Student: The target is protein ImpC from Enterobacterales: MLRINVCFDASKKVPAKIQQALRAEIEKEILSNYERGVVSVGKGSSAEVSISGVDDDEKKVIMQKLEDIWQSDSWLP

The starting nanobody, numbered sequentially rather than by an antibody scheme, is: EVQLVESGGGLVQPGRSLTLSCAASGFTGKITYGGWYRQAPGKQRELVAAILPTHTDYADSVKGRFTISRDNAKNSIYLQMNSLRPEDTALYYCAIEKGFLGVGEDGEDYLYWGQGTQVTVSS

Co-folded model of the target and the binder:
Amino acid sequence: MLRINVCFDASKKVPAKIQQALRAEIEKEILSNYERGVVSVGKGSSAEVSISGVDDDEKKVIMQKLEDIWQSDSWLP
Amino acid sequence: EVQLVESGGGLVQPGRSLTLSCAASGFTGKITYGGWYRQAPGKQRELVAAILPTHTDYADSVKGRFTISRDNAKNSIYLQMNSLRPEDTALYYCAIEKGFLGVGEDGEDYLYWGQGTQVTVSS
């Protein structure tokens, strides 16, 4: 089971609407390729990204997809 | 090795403008976070302006006067400072991140800092 946890650094003040849109985009573009997966998006004292339930090569692929989403405008509300 | 070089600081009179530049050498990839910070004597460093893929953010004291921008083709961020005031006097630092939230798959931080450029606003 694929698990993706995203934690924004709270000091960067990423709006909640952006966090919700990012979660939805990850579900649509990444989790849709897996039989079972979950994603969480939140904020905390430091930025963190964790990917589990897949091997290291697949983690790299998913990390690149996350970077591509983050840099694009197509998912922004 | 990534190195950030700030430029554009100086001594100016109140009401004038300056443009700060921060160029990253040895940098590969796209800038996903750019920030300008400042530290005045006897004060803690504060965030002045930030640019993320999703939004820009400014300190209340500079809103409407300062504008942050990014040029990924030049691996650079900029701070346009208009209507400068004496309280804007500080050492200004740039910070740049790459990747997703500045975090690598191994938990490494891809956060880089410059050495700072002085801005002095006085008569």

Tutor: All structures and binding effects here are computed predictions, not measurements.

Student: The first step is G99E, in the binder's CDR3, where Gly99 just grazes the target's Glu67 and Trp70. What happens?

Tutor: The swap is predicted to impair binding, and no reliable bound arrangement emerges. Glutamate may crowd the target's helix or restrict a loop that needs glycine's flexibility. The starting design remains the incumbent, the best so far.

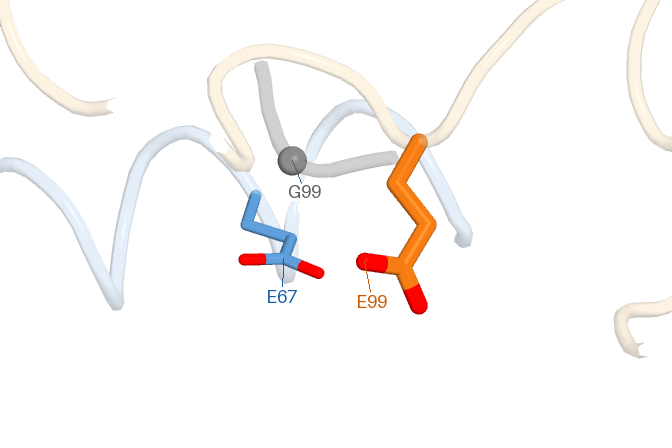
G99E is shown with the old residue in gray, the new side chain in orange and the target's Glu67 in blue. Dashes in these pictures mark polar contacts in a single prediction; some don't hold up in repeat predictions, and the text doesn't count them.

Student: What about K30R in CDR1? Lys30 rests against the target's Gln71.

Tutor: Predicted binding is essentially unchanged. Arg30 rests on Gln71 too, so either long, positive side chain seems to serve. The incumbent keeps lysine.

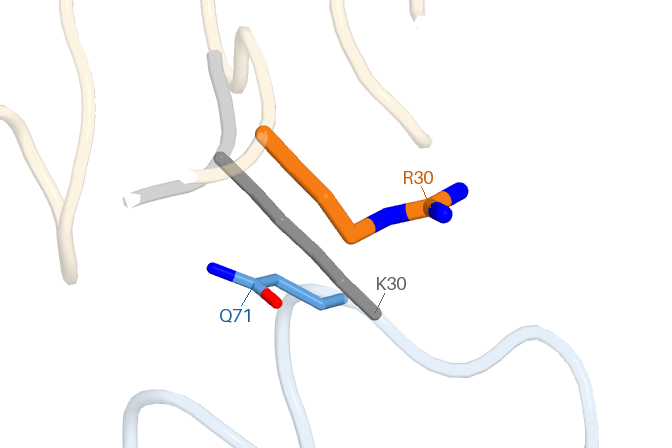
K30R is shown beside the target's Gln71.

Student: Phe100, in CDR3, sits among the target's Val6, Leu22, Val49, Leu66, Glu67 and Trp70. How does F100P fare?

Tutor: It is predicted to bind worse, and its placement is uncertain. Proline probably cannot fill that largely hydrophobic pocket between strands and helices, and it also constrains the backbone.

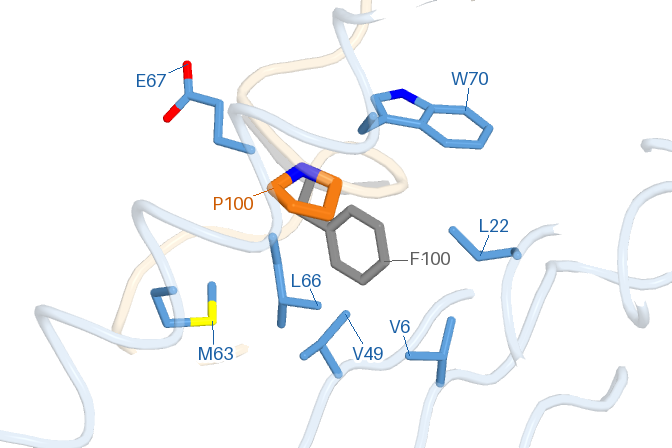
F100P is shown with target residues including Val6, Leu22, Val49 and Trp70.

Student: Next is Y33F/G99R. Tyr33 in CDR1 lies against the target's Lys12, while Gly99 skims the target's Glu67 and Trp70.

Tutor: Together they are predicted to impair binding, leaving no trustworthy model of the complex. One swap removes a hydroxyl and the other adds bulk and charge, and this step cannot separate their effects.

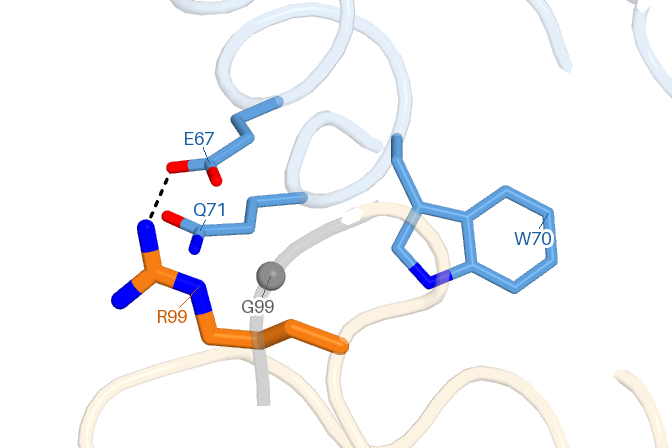
G99R, from the Y33F/G99R pair, is shown with the target's Glu67, Trp70 and Gln71.

Student: And G99R alone, beside that same target helix?

Tutor: This variant is also predicted to bind worse, again without a dependable pose. Arginine suffices to do harm, leaving Y33F unresolved. Since both charges fare poorly at 99, size or backbone shape is the likelier problem.

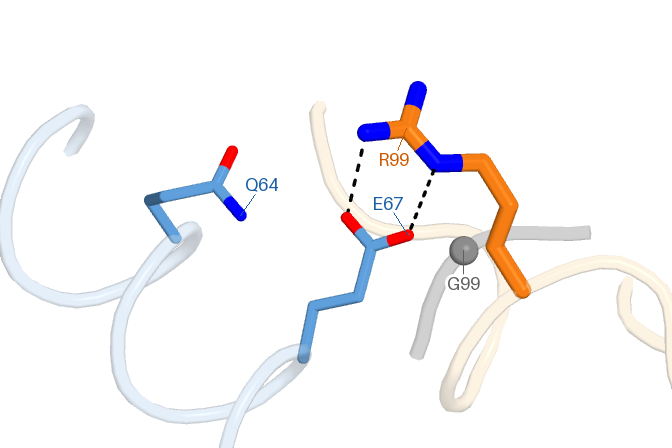
G99R is shown near the target's Gln64 and Glu67.

Student: F100L puts leucine where Phe100 fills the target's hydrophobic pocket. What follows?

Tutor: The prediction is worse binding, with no settled position on the target. Leucine is hydrophobic but smaller and branched, which suggests the pocket needs the reach or flat shape of the ring.

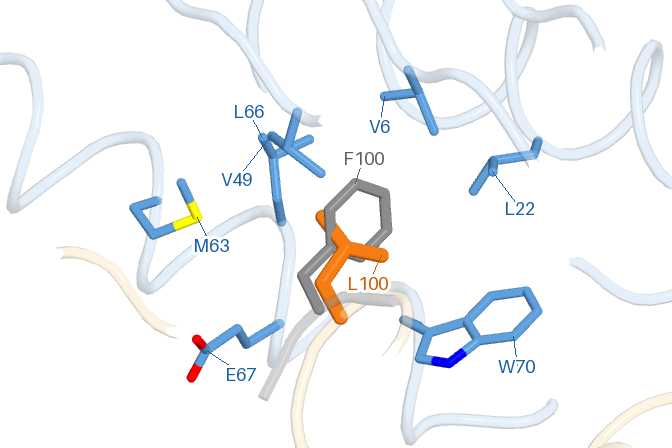
F100L is shown among target residues including Val6, Leu22, Leu66 and Trp70.

Student: What of D57E/G99N? Asp57 in CDR2 forms a salt bridge with the target's Lys13, and Gly99 brushes the helix as before.

Tutor: The pair is predicted to impair binding, so the incumbent stands. No clear pose is available to explain it. Glutamate keeps the charge at 57, and the earlier steps cast suspicion on Asn99, but neither swap is isolated.

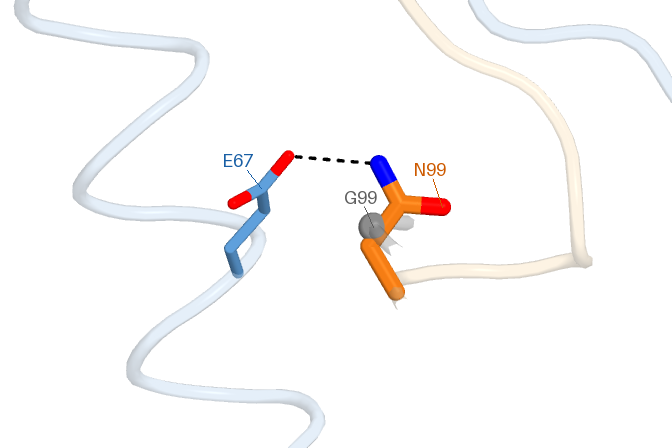
G99N, from the D57E/G99N pair, is shown beside the target's Glu67.

Student: Pro53 in CDR2 touches the target's Trp70. What does P53L do?

Tutor: It is predicted to improve binding, and this variant becomes the incumbent. Leu53 keeps Trp70 and reaches the target's Trp75 and Leu76, probably burying more hydrophobic surface. Elsewhere, the backbones of the binder's Lys30 and Gly99 gain hydrogen bonds to the target's Gln71 and Trp70, respectively, and Lys30 forms a salt bridge with the target's Asp73. In exchange, the binder's Thr32 leaves Gln71, and its Thr54 leaves the target's Ile18 and Trp70.

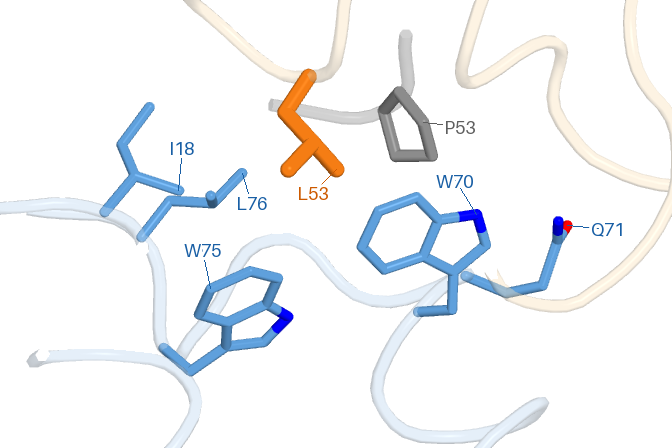
P53L is shown with the target's Ile18, Trp70, Gln71, Trp75 and Leu76.

Student: With Leu53 now against the target's Trp70, Trp75 and Leu76, how does L53G compare?

Tutor: It is predicted to bind far worse, and the binder cannot be placed reliably. Glycine has no side chain to cover that hydrophobic patch and may also loosen the loop. Leucine stays.

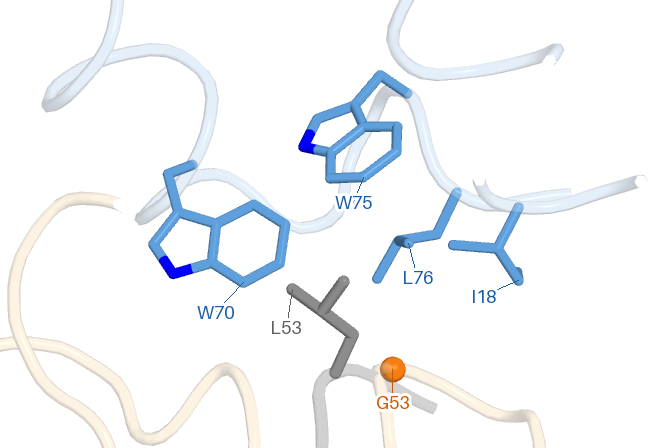
L53G is shown with the target's Ile18, Trp70, Trp75 and Leu76.

Student: His55 in CDR2 hydrogen-bonds to the backbone of the target's Lys13 and leans on its Pro15. What about H55L?

Tutor: Binding is predicted to stay about level, so the incumbent keeps histidine. Leu55 gives up the hydrogen bond, holds Pro15 and adds the target's Ile18. The hydrophobic gain may roughly offset the polar loss.

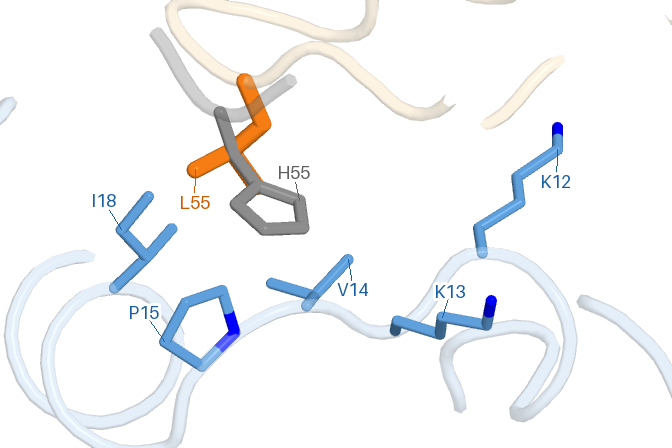
H55L is shown with the target's Lys12, Lys13, Val14, Pro15 and Ile18.

Student: In this incumbent, Asp57 only brushes the target's Lys13. How does D57Y fare?

Tutor: The swap is predicted to impair binding. Tyr57 lies against Lys13 and the binder's Phe100 picks up the target's Glu67, but the binder's Gly99 loses its hydrogen bond to Trp70. Removing a negative charge near lysine may cost more than the ring's packing returns.

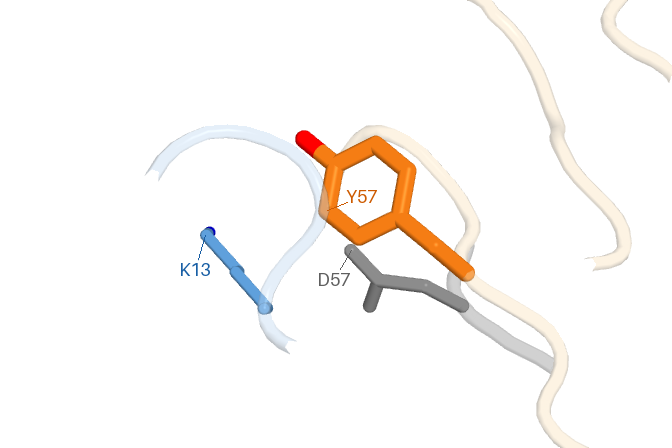
D57Y is shown beside the target's Lys13.

Student: Next is F100N. Phe100 currently nestles among the target's Val6, Leu22, Val49, Leu66 and Trp70.

Tutor: Much worse binding is predicted, with no convincing complex. A small, polar amide would probably leave the pocket underfilled and find few hydrogen-bond partners there.

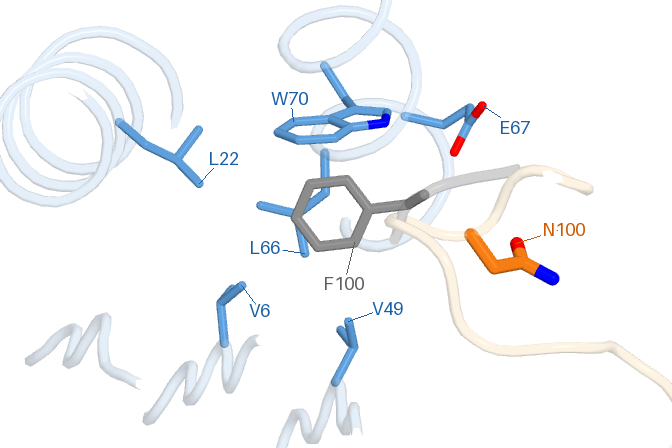
F100N is shown with target residues including Val6, Leu22, Val49, Leu66 and Trp70.

Student: And D57W, where Asp57 makes that light contact with the target's Lys13?

Tutor: This variant is predicted to bind worse. Trp57 rests on Lys13 and the binder's Phe100 gains the target's Met63, while the binder's Leu52 loses the target's Lys12. Two aromatics now fall short at 57, suggesting that aspartate's charge or small size is useful.

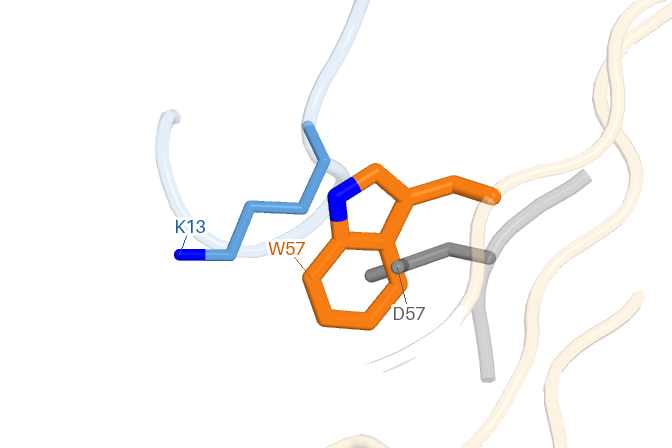
D57W is shown beside the target's Lys13.

Student: Tyr33 lies along the target's Lys12. What happens with Y33D?

Tutor: It is predicted to impair binding severely. Asp33 makes no lasting contact with the target. The binder's His55 and Asp57 gain packing against Ile18 and Lys13, but its Leu52 and Val103 lose the target's Lys12 and Ala47, and the Gly99 hydrogen bond disappears. The ring probably supports lysine's long hydrocarbon stem, which a short acid cannot do despite its complementary charge.

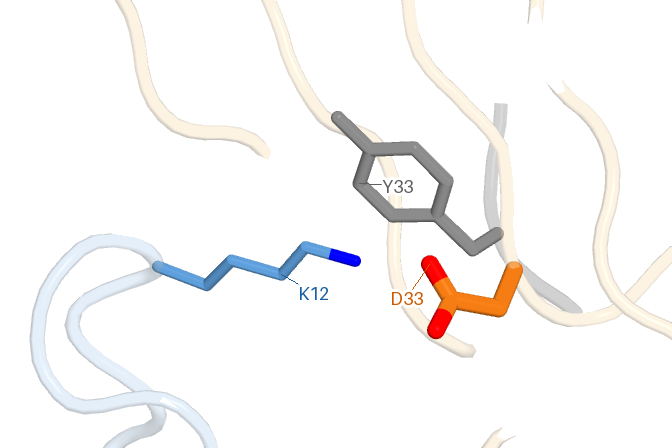
Y33D is shown with the target's Lys12.

Student: What about G29A/D109K? Gly29 in CDR1 grazes the target's Gln71, and Asp109 in CDR3 has no consistent partner on the target.

Tutor: The pair is predicted to improve binding, and both swaps join P53L in the incumbent. Ala29 still only grazes Gln71. Lys109 hydrogen-bonds to the backbone of the target's Ala47, and the binder's Val103 gains the target's Glu48. Reversing the charge near that glutamate may help, and alanine may steady CDR1, but neither swap can take the credit alone.

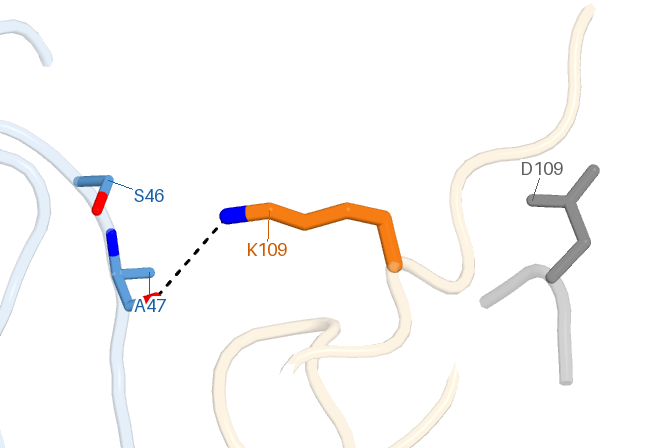
D109K is shown with the target's Ser46 and Ala47, with the old binder laid onto the new pose.

Student: Glu105 in CDR3 forms a salt bridge with the target's Lys59. How does E105F compare?

Tutor: Little change in binding is predicted. Phe105 settles against the target's Lys60 and Met63, apparently trading the salt bridge for packing of similar value. The incumbent keeps glutamate.

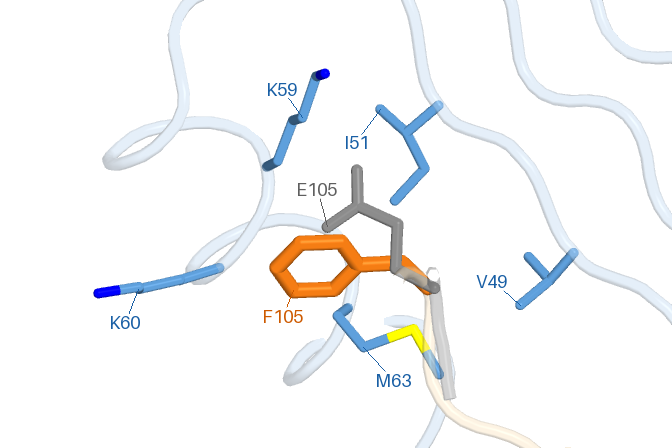
E105F is shown with the target's Val49, Ile51, Lys59, Lys60 and Met63.

Student: The backbone of Gly99 hydrogen-bonds to the target's Trp70 in this incumbent. What does G99S do?

Tutor: The variant is predicted to bind far worse. Ser99 merely skims Glu67 and Trp70. The binder's Leu101 gains the target's Val6, but its Phe100 and Val103 lose the target's Leu22 and Glu48. Even a small side chain seems to shift CDR3, consistent with every other replacement at 99.

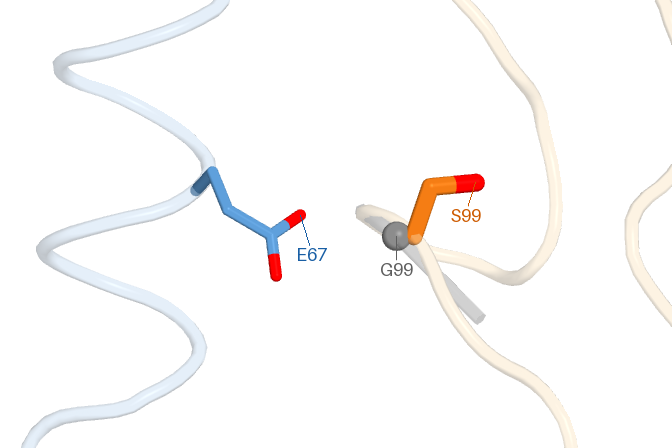
G99S is shown beside the target's Glu67.

Student: Next is E97D/L101F, both in CDR3. Glu97 has a salt bridge with the target's Lys12, and Leu101 presses against the target's Phe8 and Trp70.

Tutor: These swaps are predicted to impair binding greatly, and the bound arrangement is uncertain. Aspartate may be too short to reach the lysine, or phenylalanine too bulky for leucine's space. Either or both could be responsible.

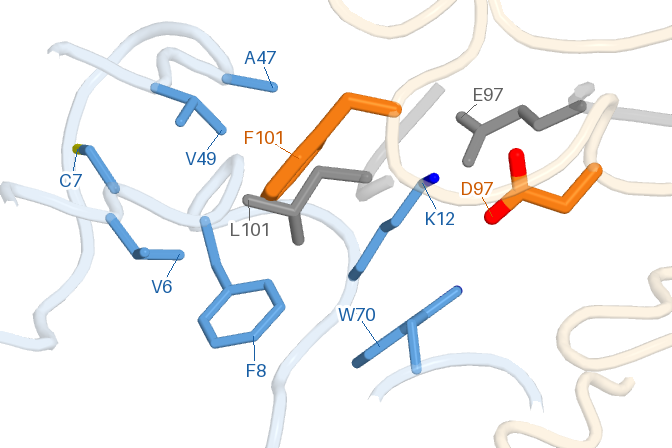
E97D/L101F is shown with target residues including Val6, Phe8, Lys12 and Trp70.

Student: What about H55L on the present incumbent? His55 still bonds to the backbone of the target's Lys13 and touches its Pro15.

Tutor: Here it is predicted to improve binding, and it is carried forward. Leu55 meets the target's Pro15 and Ile18, just as it does in the earlier, neutral step, so these contacts do not explain the difference. Its value may depend on the G29A/D109K background.

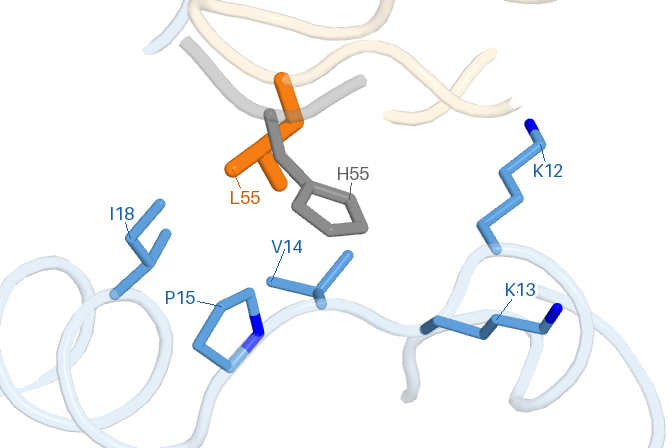
H55L is shown among the target's Lys12, Lys13, Val14, Pro15 and Ile18.

Student: Which design ranks best overall?

Tutor: The one carrying G29A/P53L/H55L/D109K, which is predicted to bind far better than the start and has a confidently modelled interface. Its sequence is: EVQLVESGGGLVQPGRSLTLSCAASGFTAKITYGGWYRQAPGKQRELVAAILLTLTDYADSVKGRFTISRDNAKNSIYLQMNSLRPEDTALYYCAIEKGFLGVGEDGEKYLYWGQGTQVTVSS

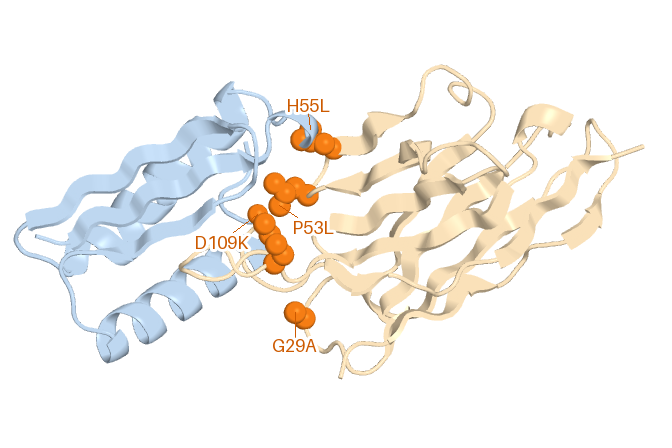
The whole final complex is shown with the target in pale blue, the binder in pale orange and the side chains that differ from the start as orange spheres.

Student: So what does this target want from a binder?

Tutor: The predictions favor hydrophobic coverage around the target's Trp70. The binder's Phe100 fills the pocket beside it, Leu101 reaches the target's Phe8, and Leu53 covers the target's Trp75 and Leu76. Glycine at 99 seems to let the binder's backbone approach Trp70 closely enough to hydrogen-bond.

Around the target's Lys12 and Lys13, they favor packing combined with negative charge: the binder's Tyr33 and Leu52 lie against Lys12, while its Glu97 and Asp57 supply salt bridges. Ala29 and Lys109 are favored as a pair, and with them present, so is Leu55. Binder positions 30 and 105 look more tolerant, accepting arginine and phenylalanine, respectively.

The predictions argue against adding a side chain at 99, replacing the ring at 100 with something smaller or polar, and stripping the side chain from 53. They also disfavor aspartate at 33, large aromatics at 57 and the E97D/L101F combination.